# Replacements in a nanobody against an Actinomycetes CBM2 domain-containing protein

The target is a CBM2 domain-containing protein from Actinomycetes.

Target sequence: MTVKNTGQSAIDGWQLTWSYPGGQRVTSAWNATVTQSGAAVVARNTDWNRAIAPGATASFGVQGSLSGNNPSPAAFALNGSVCD

Starting nanobody, numbered sequentially along the chain: EVQLVESGGGVVQPGGSLRLSCAASGFTFSNYNMYWYRQAAGIERELIAYILSNGGTDYVDSVKGRFTISRDNSENTMYLQMNSLRAEDTGLYYCARYSSPYPNIVIIGRPPSHWGQGTLVTVSS

The two are predicted to dock like this:
């Protein structure tokens, strides 16, 4: 998963949030600290990828388990701002 | 109702050019980032290029230097100029939009919420 800063301001410290609609559970993650409460998932930056300059990216990964379908989350938000 | 209608697809020989259009309606076009995806047979739709509401652009490596995305906000239309076409460019080309205006963040690899019906591009000798 790759987060691109398409805005004009640098990001220093990021928290990406989404909700799994199909009962998906995160089982592992890399390049981010991930927590999950029910359907709600939060991915936070590591110490070394906290800064995202305008036009730059940060990449992280999650692995999860399924209980049937794997529908996509409807929306992602970074620091409370809805992403594309 | 949001509508996205692609046009300009066709059959061309390798090395040829096509210009795709995406006519948009049902929303304030100038407020949204706009995206081109393509789908080859047996493959998931893949993002190939996008243009931000402020005019900034980006491309996947496989089309850089060959494809140019642009927009005309007065005509509510996005374009994709495709030059030096190759057989691997064959596929169904979609324009797309996500749900919210003025986002500052793009998540690479997540599918958009709104699609056109697509226009077919065939590159064949």
């Amino acid at each position: 998963m790759t987060v691109k800063n398409t805005g004009q301001s640098a990001i220093d410290g990021w928290q990406l949030t989404w909700s799994y609609p199909g009962g998906q559970r995160v089982t592992s993650a890399w390049n981010a600290t991930v927590t999950q409460s029910g359907a709600a998932v939060v991915a936070r930056n590591t110490d070394w990828n906290r800064a995202i300059a305008p036009g730059a990216t940060a990449s992280f990964g999650v692995q999860g388990s399924l209980s049937g379908n794997n529908p996509s989350p409807a929306a992602f938000a970074l620091n409370g701002s809805v992403c594309d | 109702e949001v509508q996205l209608v692609e046009s300009g697809g066709g059959v061309v020989q390798p090395g040829g050019s096509l210009r795709l259009s995406c006519a948009a309606s049902g929303f304030t076009f100038s407020n949204y980032n706009m995206y081109w995806y393509r789908q080859a047979a047996g493959i998931e739709r893949e993002l190939i290029a996008y243009i931000l509401s402020n005019g900034g652009t980006d491309y996947v490596d496989s089309v850089k230097g060959r494809f140019t995305i642009s927009r005309d906000n007065s005509e509510n239309t996005m374009y994709l100029q495709m030059n030096s076409l190759r057989a691997e460019d064959t596929g169904l080309y979609y324009c797309a939009r996500y749900s919210s205006p003025y986002p500052n963040i793009v998540i690479i690899g997540r599918p958009p919420s709104h699609w056109g019906q697509g226009t077919l591009v065939t590159v064949s000798s």

Every structure described here, and every gain or loss in binding, is a computational estimate rather than a measurement.

## Mutant 1: P103T/I108Y

With P103T/I108Y in the binder's CDR3, predicted binding rises. Thr103 keeps proline's packing against target Asp84 and adds a hydrogen bond to it. Tyr108 retains the backbone pairing and packing with target Thr2, while its larger side chain also reaches Lys4. Either gain may outweigh two losses nearby: binder Ile105's hydrogen bond to target Thr6, and binder Ile107's contact with target Met1. This mutant becomes the template, the design on which further replacements are made.

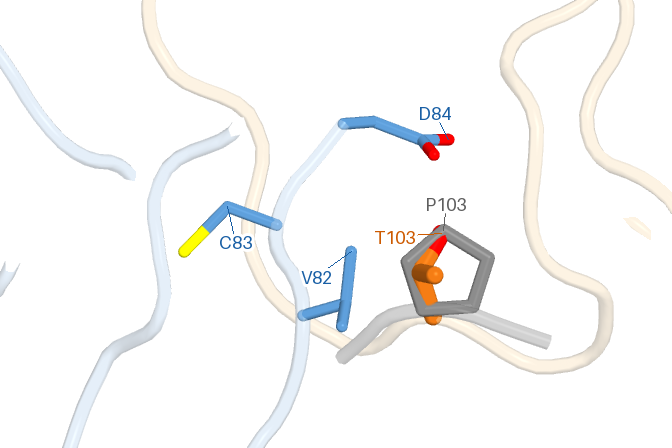
P103T beside target Val82, Cys83 and Asp84, with the old side chain gray, the new one orange and target residues blue. Each close-up shows one of several predicted models, with close polar atoms joined by dashes; a bond that most other predictions lack is treated as absent in the text.

## Mutant 2: S100I/N104Y

On this prediction, S100I/N104Y would make binding far weaker. In the template's CDR3, Ser100 rests against target Val82, and Asn104 forms backbone hydrogen bonds with target Thr6 and Gly7. Both replacements add bulk, but the mutant cannot be placed reliably, so its contacts offer no explanation. The template is kept.

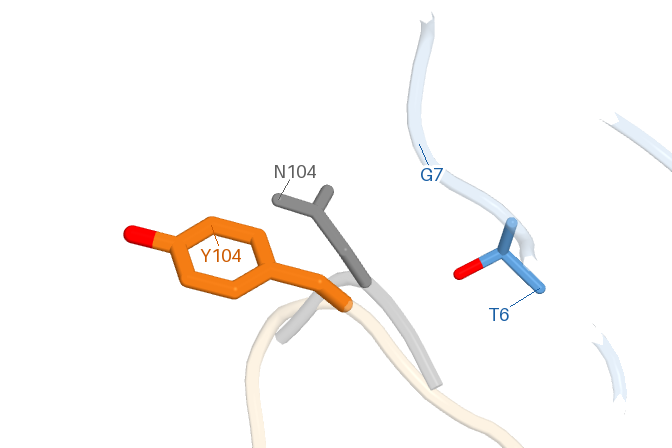
N104Y beside target Thr6 and Gly7.

## Mutant 3: N54V/D58S

N54V/D58S in CDR2 is expected to lower affinity sharply. Binder Asn54 only grazes target Gln8, whereas Asp58 forms a salt bridge with target Lys4. Serine cannot supply that negative charge, making D58S the likelier cause, although the pair does not isolate it. Neither replacement is retained.

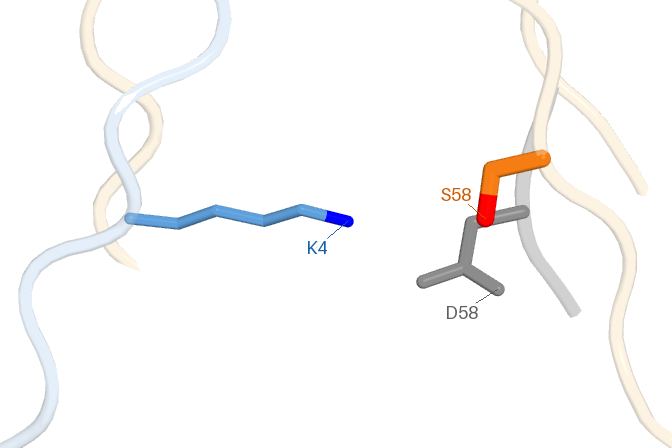
D58S beside target Lys4.

## Mutant 4: Y98E/V106T

With Y98E/V106T, the modelled binder holds the target far less firmly. Its Tyr98 normally lies against target Asp84, where glutamate would bring like charges together. Its Val106 pairs with the backbone of target Lys4 and touches Thr6; threonine has a similar shape but is more polar. Either change could be costly, and the template stands.

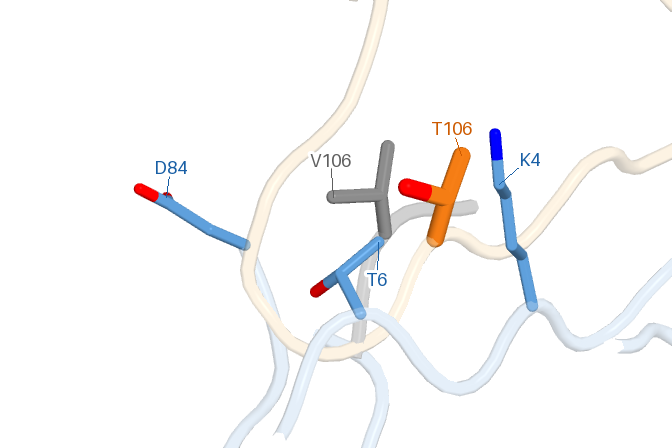
V106T beside target Lys4, Thr6 and Asp84.

## Mutant 5: N104D

Per the model, N104D probably lowers affinity a great deal, and it is set aside. Binder Asn104 bonds to target Thr6 and Gly7 through its backbone, which aspartate could in principle also do. Since the two side chains are nearly the same size, the result suggests that negative charge is poorly tolerated here.

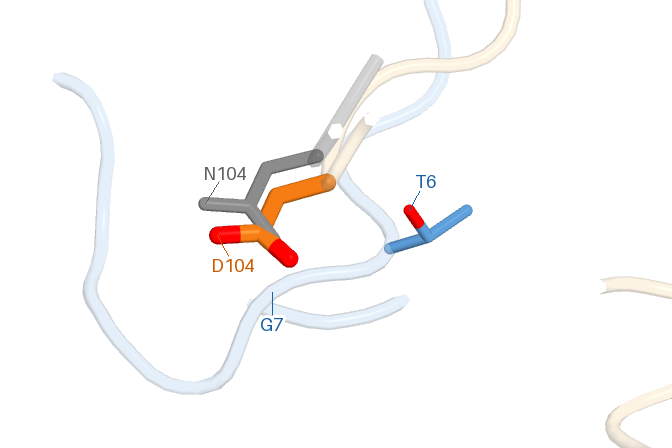
N104D beside target Thr6 and Gly7.

## Mutant 6: L52A/R110N

Against the template, L52A/R110N is judged far worse in computed binding. Binder Leu52 covers target Thr6, while Arg110 hydrogen-bonds to the backbone of target Ala74 and Cys83 and lies against Phe76 and Asp84. The shorter replacements probably cannot span these distances, though their effects cannot be separated. Both are discarded.

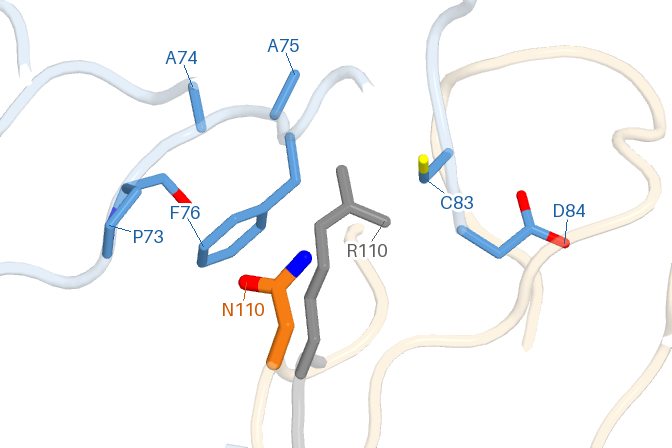
R110N beside target Ala74, Phe76, Cys83 and Asp84.

## Mutant 7: N104Y/I105V

When N104Y/I105V is tried, modelled binding rises. Binder Tyr104 preserves the backbone bonds to target Thr6 and Gly7, trades packing on Gly7 for packing on Ile11 and Ser81, and hydrogen-bonds to Ser81. Binder Val105, although smaller than isoleucine, still touches target Leu78 and Cys83 and pairs with the Asp84 backbone.

The tyrosine's longer reach is a plausible source of the gain, but valine may help to accommodate it. N104Y also occurs in mutant 2, so that loss may reflect S100I or the absence of Val105. This mutant becomes the template.

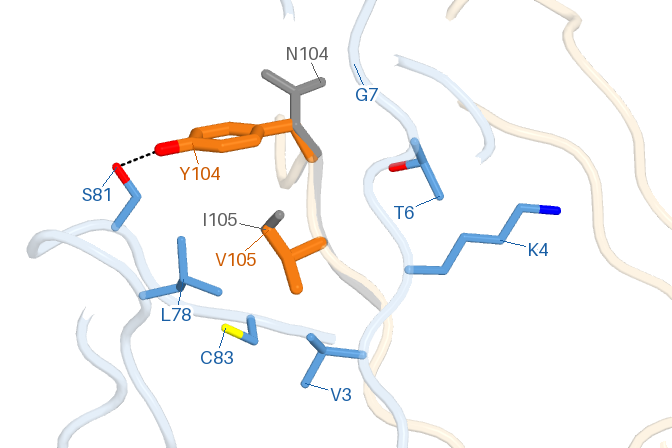
N104Y/I105V beside target Thr6, Gly7, Leu78, Ser81 and Cys83.

## Mutant 8: D58M/Y98N

D58M/Y98N would, on this prediction, weaken binding greatly. Uncharged methionine cannot reproduce binder Asp58's salt bridge to target Lys4, and asparagine lacks the broad ring that binder Tyr98 sets against target Asp84. Either loss may be responsible, and the template is unchanged.

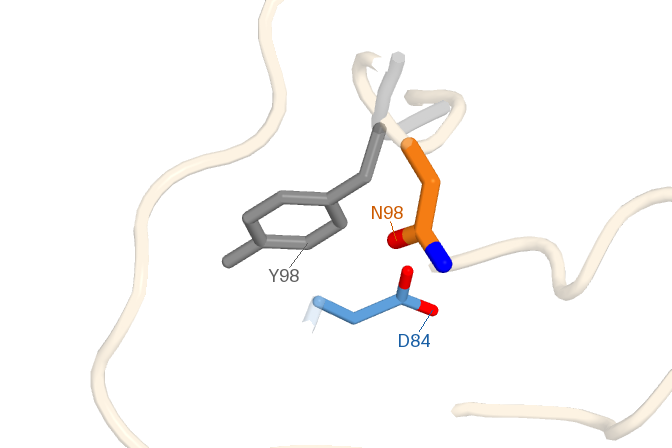
Y98N laid onto the template's pose, beside target Asp84.

## Mutant 9: N33H

N33H in CDR1 is expected to reduce affinity severely and is not carried forward. Binder Asn33 hydrogen-bonds to target Asp84. Histidine can also form hydrogen bonds, so its larger ring or different geometry may be the difficulty at a target residue already surrounded by binder side chains.

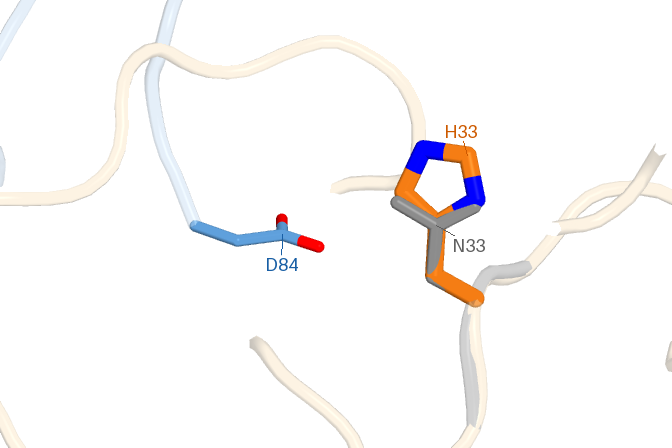
N33H laid onto the template's pose, beside target Asp84.

## Mutant 10: V106I

With V106I, the binder is predicted to hold the target more firmly. Like valine, Ile106 pairs with the backbone of target Lys4 and rests on Thr6, so the contacts alone do not explain the gain. One extra carbon may fill the space better while preserving the β-branching that suits an extended strand. Ile106 joins the template.

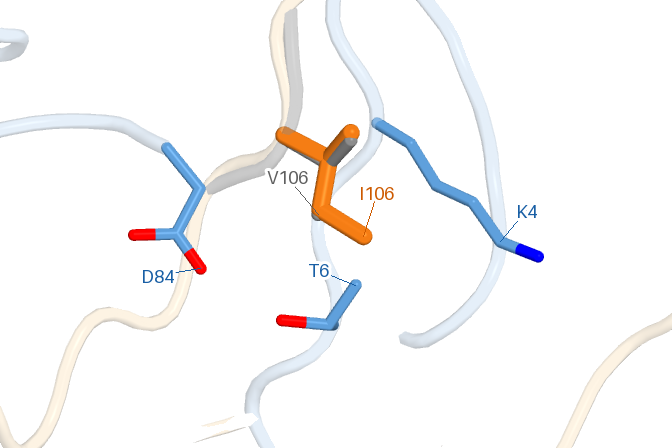
V106I beside target Lys4, Thr6 and Asp84.

## Mutant 11: Y50D/D58N

The model indicates that Y50D/D58N probably lowers affinity steeply. In the template, both CDR2 residues engage target Lys4, Tyr50 by a hydrogen bond and Asp58 by a salt bridge. The pair preserves net charge but moves it to position 50, suggesting that placement and reach matter more than charge alone. The template is retained.

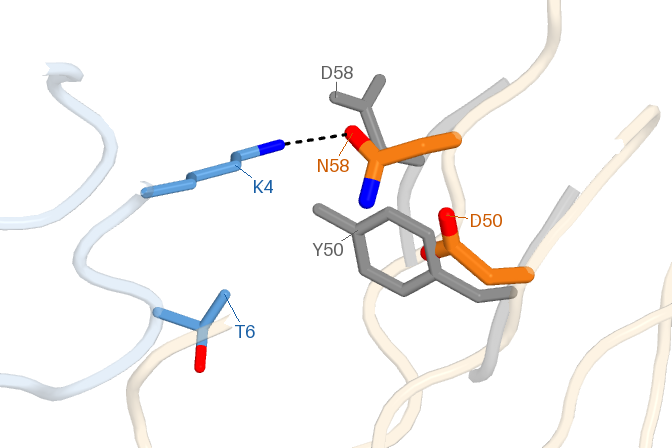
Y50D/D58N beside target Lys4 and Thr6.

## Mutant 12: Y98A/T103N

Compared with the template, Y98A/T103N has far worse predicted binding and is dropped. Both binder positions contact target Asp84. Alanine removes the Tyr98 ring, while asparagine places its polar group differently from the Thr103 hydroxyl. Either could disturb the fit around the aspartate.

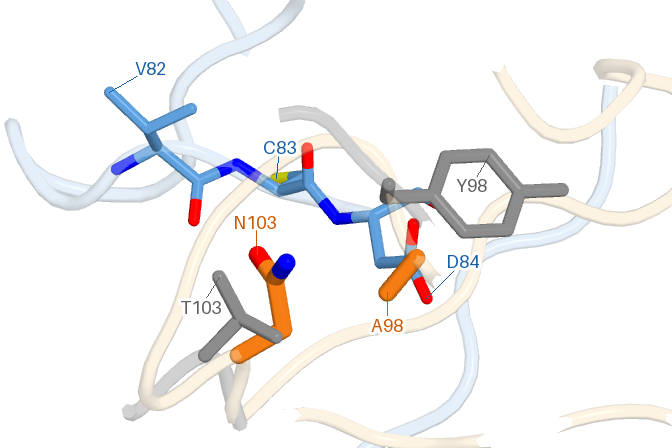
Y98A/T103N beside target Val82, Cys83 and Asp84.

## Mutant 13: T103P

With T103P, which restores the starting residue, computed binding drops. Proline still touches target Asp84 but cannot donate a hydrogen bond. Binder Tyr104 also shifts its hydrogen bond from target Ser81 to the Leu78 backbone, and binder Arg110 loses its bond to target Cys83. This single replacement shows that the model prefers threonine here, and Thr103 stays.

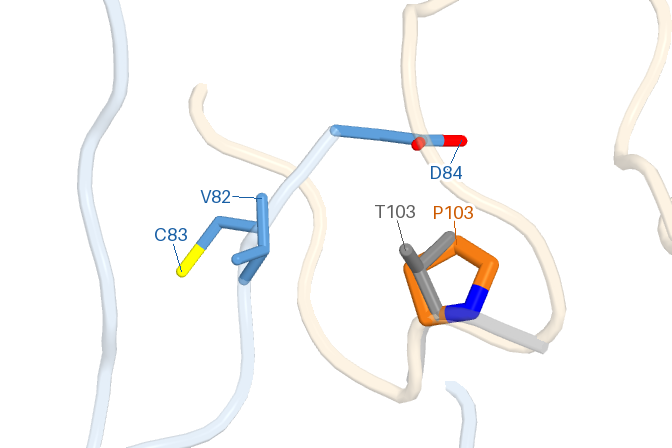
T103P beside target Val82, Cys83 and Asp84.

## Mutant 14: L52D/Y108V

The prediction is that L52D/Y108V would make binding much weaker. Aspartate puts a charge where binder Leu52 meets target Thr6, and valine offers less surface than binder Tyr108 spreads over target Thr2 and Lys4. No dependable structure emerges to distinguish these possible causes, and the template remains.

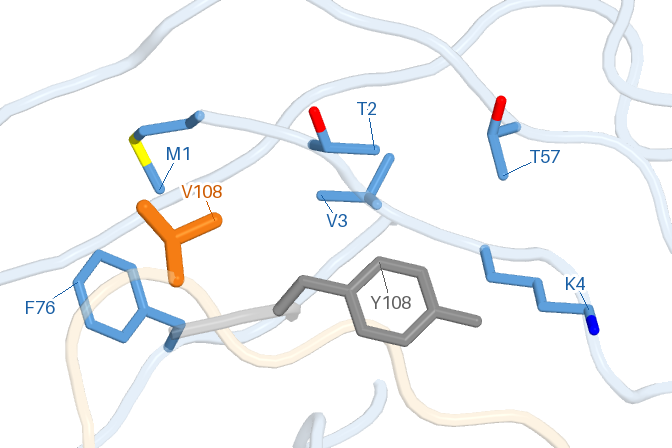
Y108V laid onto the template's pose, near target Thr2, Val3 and Lys4.

## Mutant 15: L52Y/Y104T

L52Y/Y104T is expected to lower affinity greatly. Tyrosine may be too bulky where binder Leu52 touches target Thr6. Threonine at binder position 104 could keep the backbone bonds but probably falls short of target Ile11 and Ser81. Neither replacement is adopted.

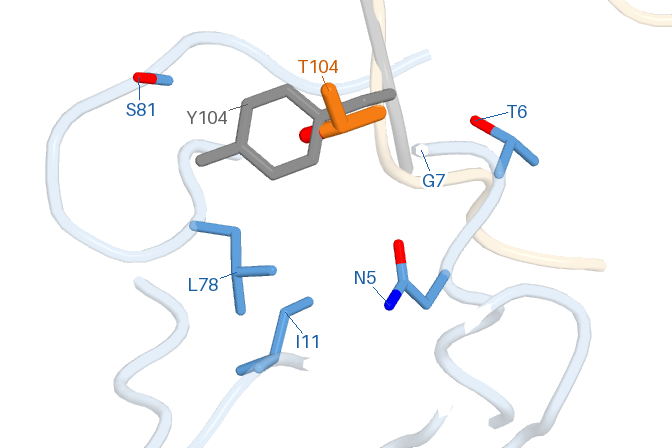
Y104T beside target Thr6, Gly7, Ile11 and Ser81.

## Mutant 16: S100T/T103P

With S100T/T103P, the modelled binder grips the target less firmly. Thr100 touches target Val82 as serine does, while Pro103 again forfeits the hydrogen bond to target Asp84. Binder Tyr104 again switches its bond from target Ser81 to the Leu78 backbone, and binder Ile107 gains contact with target Leu16. The resemblance to mutant 13 points to proline as the cause, and the template is kept.

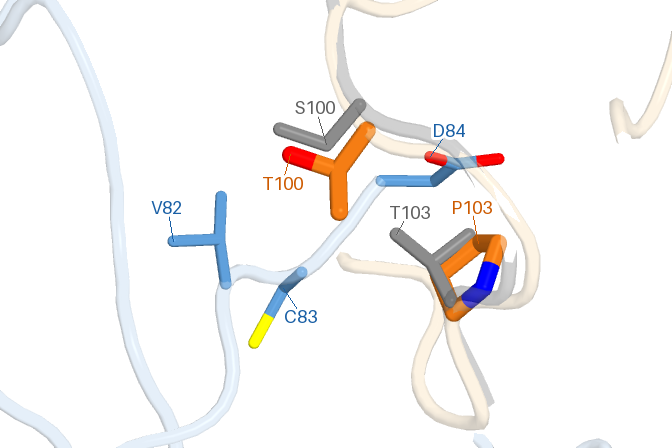
S100T/T103P beside target Val82, Cys83 and Asp84.

## Mutant 17: Y98F/Y104F

According to the model, Y98F/Y104F probably causes a large fall in affinity. Both binder rings remain, and only their hydroxyls are removed. Tyr104 would presumably lose its hydrogen bond to target Ser81, while the change at position 98 makes the surroundings of target Asp84 less polar. At least one hydroxyl appears important, and both tyrosines stay.

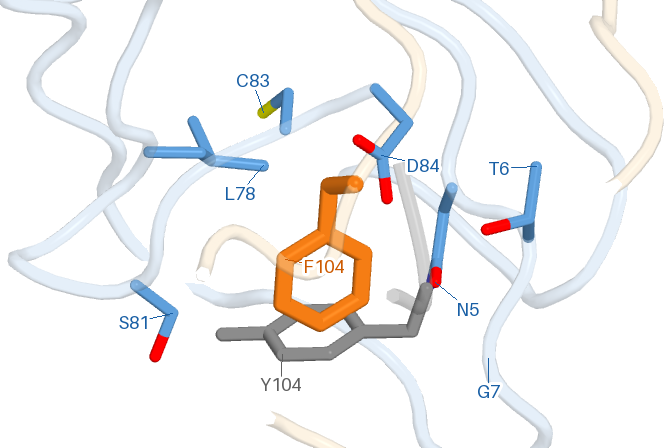
Y104F beside target Thr6, Gly7, Leu78 and Ser81.

## Mutant 18: D58A/I106T

Set against the template, D58A/I106T is judged far worse in predicted binding. Alanine removes the binder's charged partner for target Lys4, and threonine puts a smaller, polar side chain against target Thr6. The result echoes mutants 3 and 4 without isolating either position. The template is unchanged.

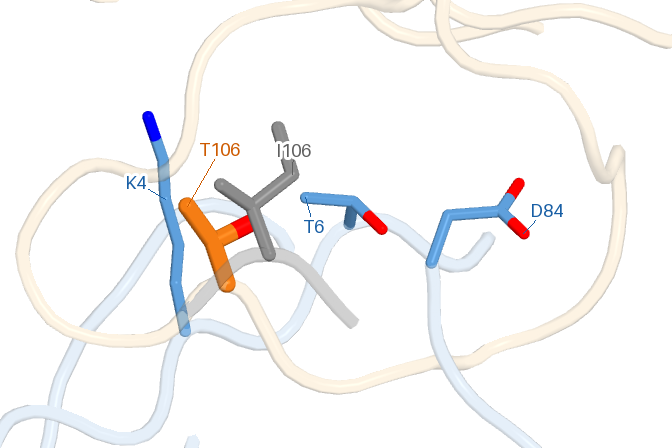
I106T beside target Lys4, Thr6 and Asp84.

## The final design: P103T/N104Y/I105V/V106I/I108Y

The best design is mutant 10, which carries five CDR3 replacements. Its interface is modelled with confidence, and its predicted binding is far better than that of the starting nanobody.

Final sequence: EVQLVESGGGVVQPGGSLRLSCAASGFTFSNYNMYWYRQAAGIERELIAYILSNGGTDYVDSVKGRFTISRDNSENTMYLQMNSLRAEDTGLYYCARYSSPYTYVIIYGRPPSHWGQGTLVTVSS

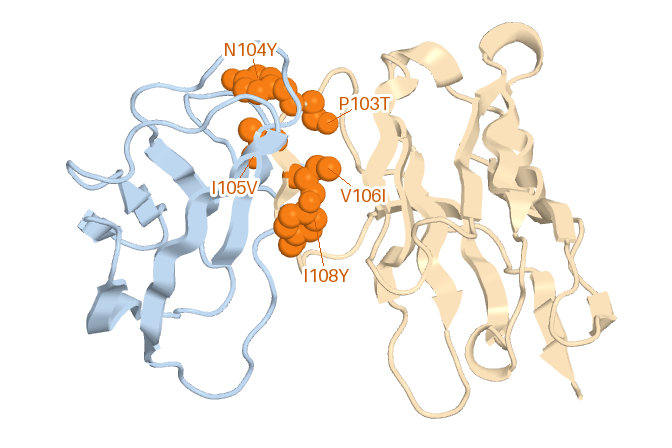
The whole final complex, with the target pale blue, the binder pale orange and side chains that differ from the start as orange spheres.

## What the target wants from a binder

The predictions favor an extended CDR3 whose residues 104–108 pair with the target backbone at Thr2, Lys4, Thr6, Gly7 and Asp84. The preferred stretch has a tyrosine at each end and branched hydrophobic residues between: Val105, Ile106 and Ile107. Beside it, the binder's long Arg110 reaches target Ala74, Phe76 and Cys83, and its small Ser100 meets target Val82.

Two charged target residues organize much of the rest. Asp84 is best served by hydrogen bonds from binder Asn33, Tyr35 and Thr103, with Tyr98 packed alongside. Lys4 is best served by binder Tyr50 and a negative charge at position 58, with Leu52 nearby on target Thr6.

Single replacements argue against histidine at binder position 33, proline at 103 and aspartate at 104. With less certainty, paired replacements argue against neutralizing Asp58, shortening Arg110, making position 106 polar, or exchanging Leu52 or the tyrosines at 50, 98, 104 and 108. Overall, the predictions favor keeping the backbone pairing and polar partners intact while adding packing and hydrogen bonds around them.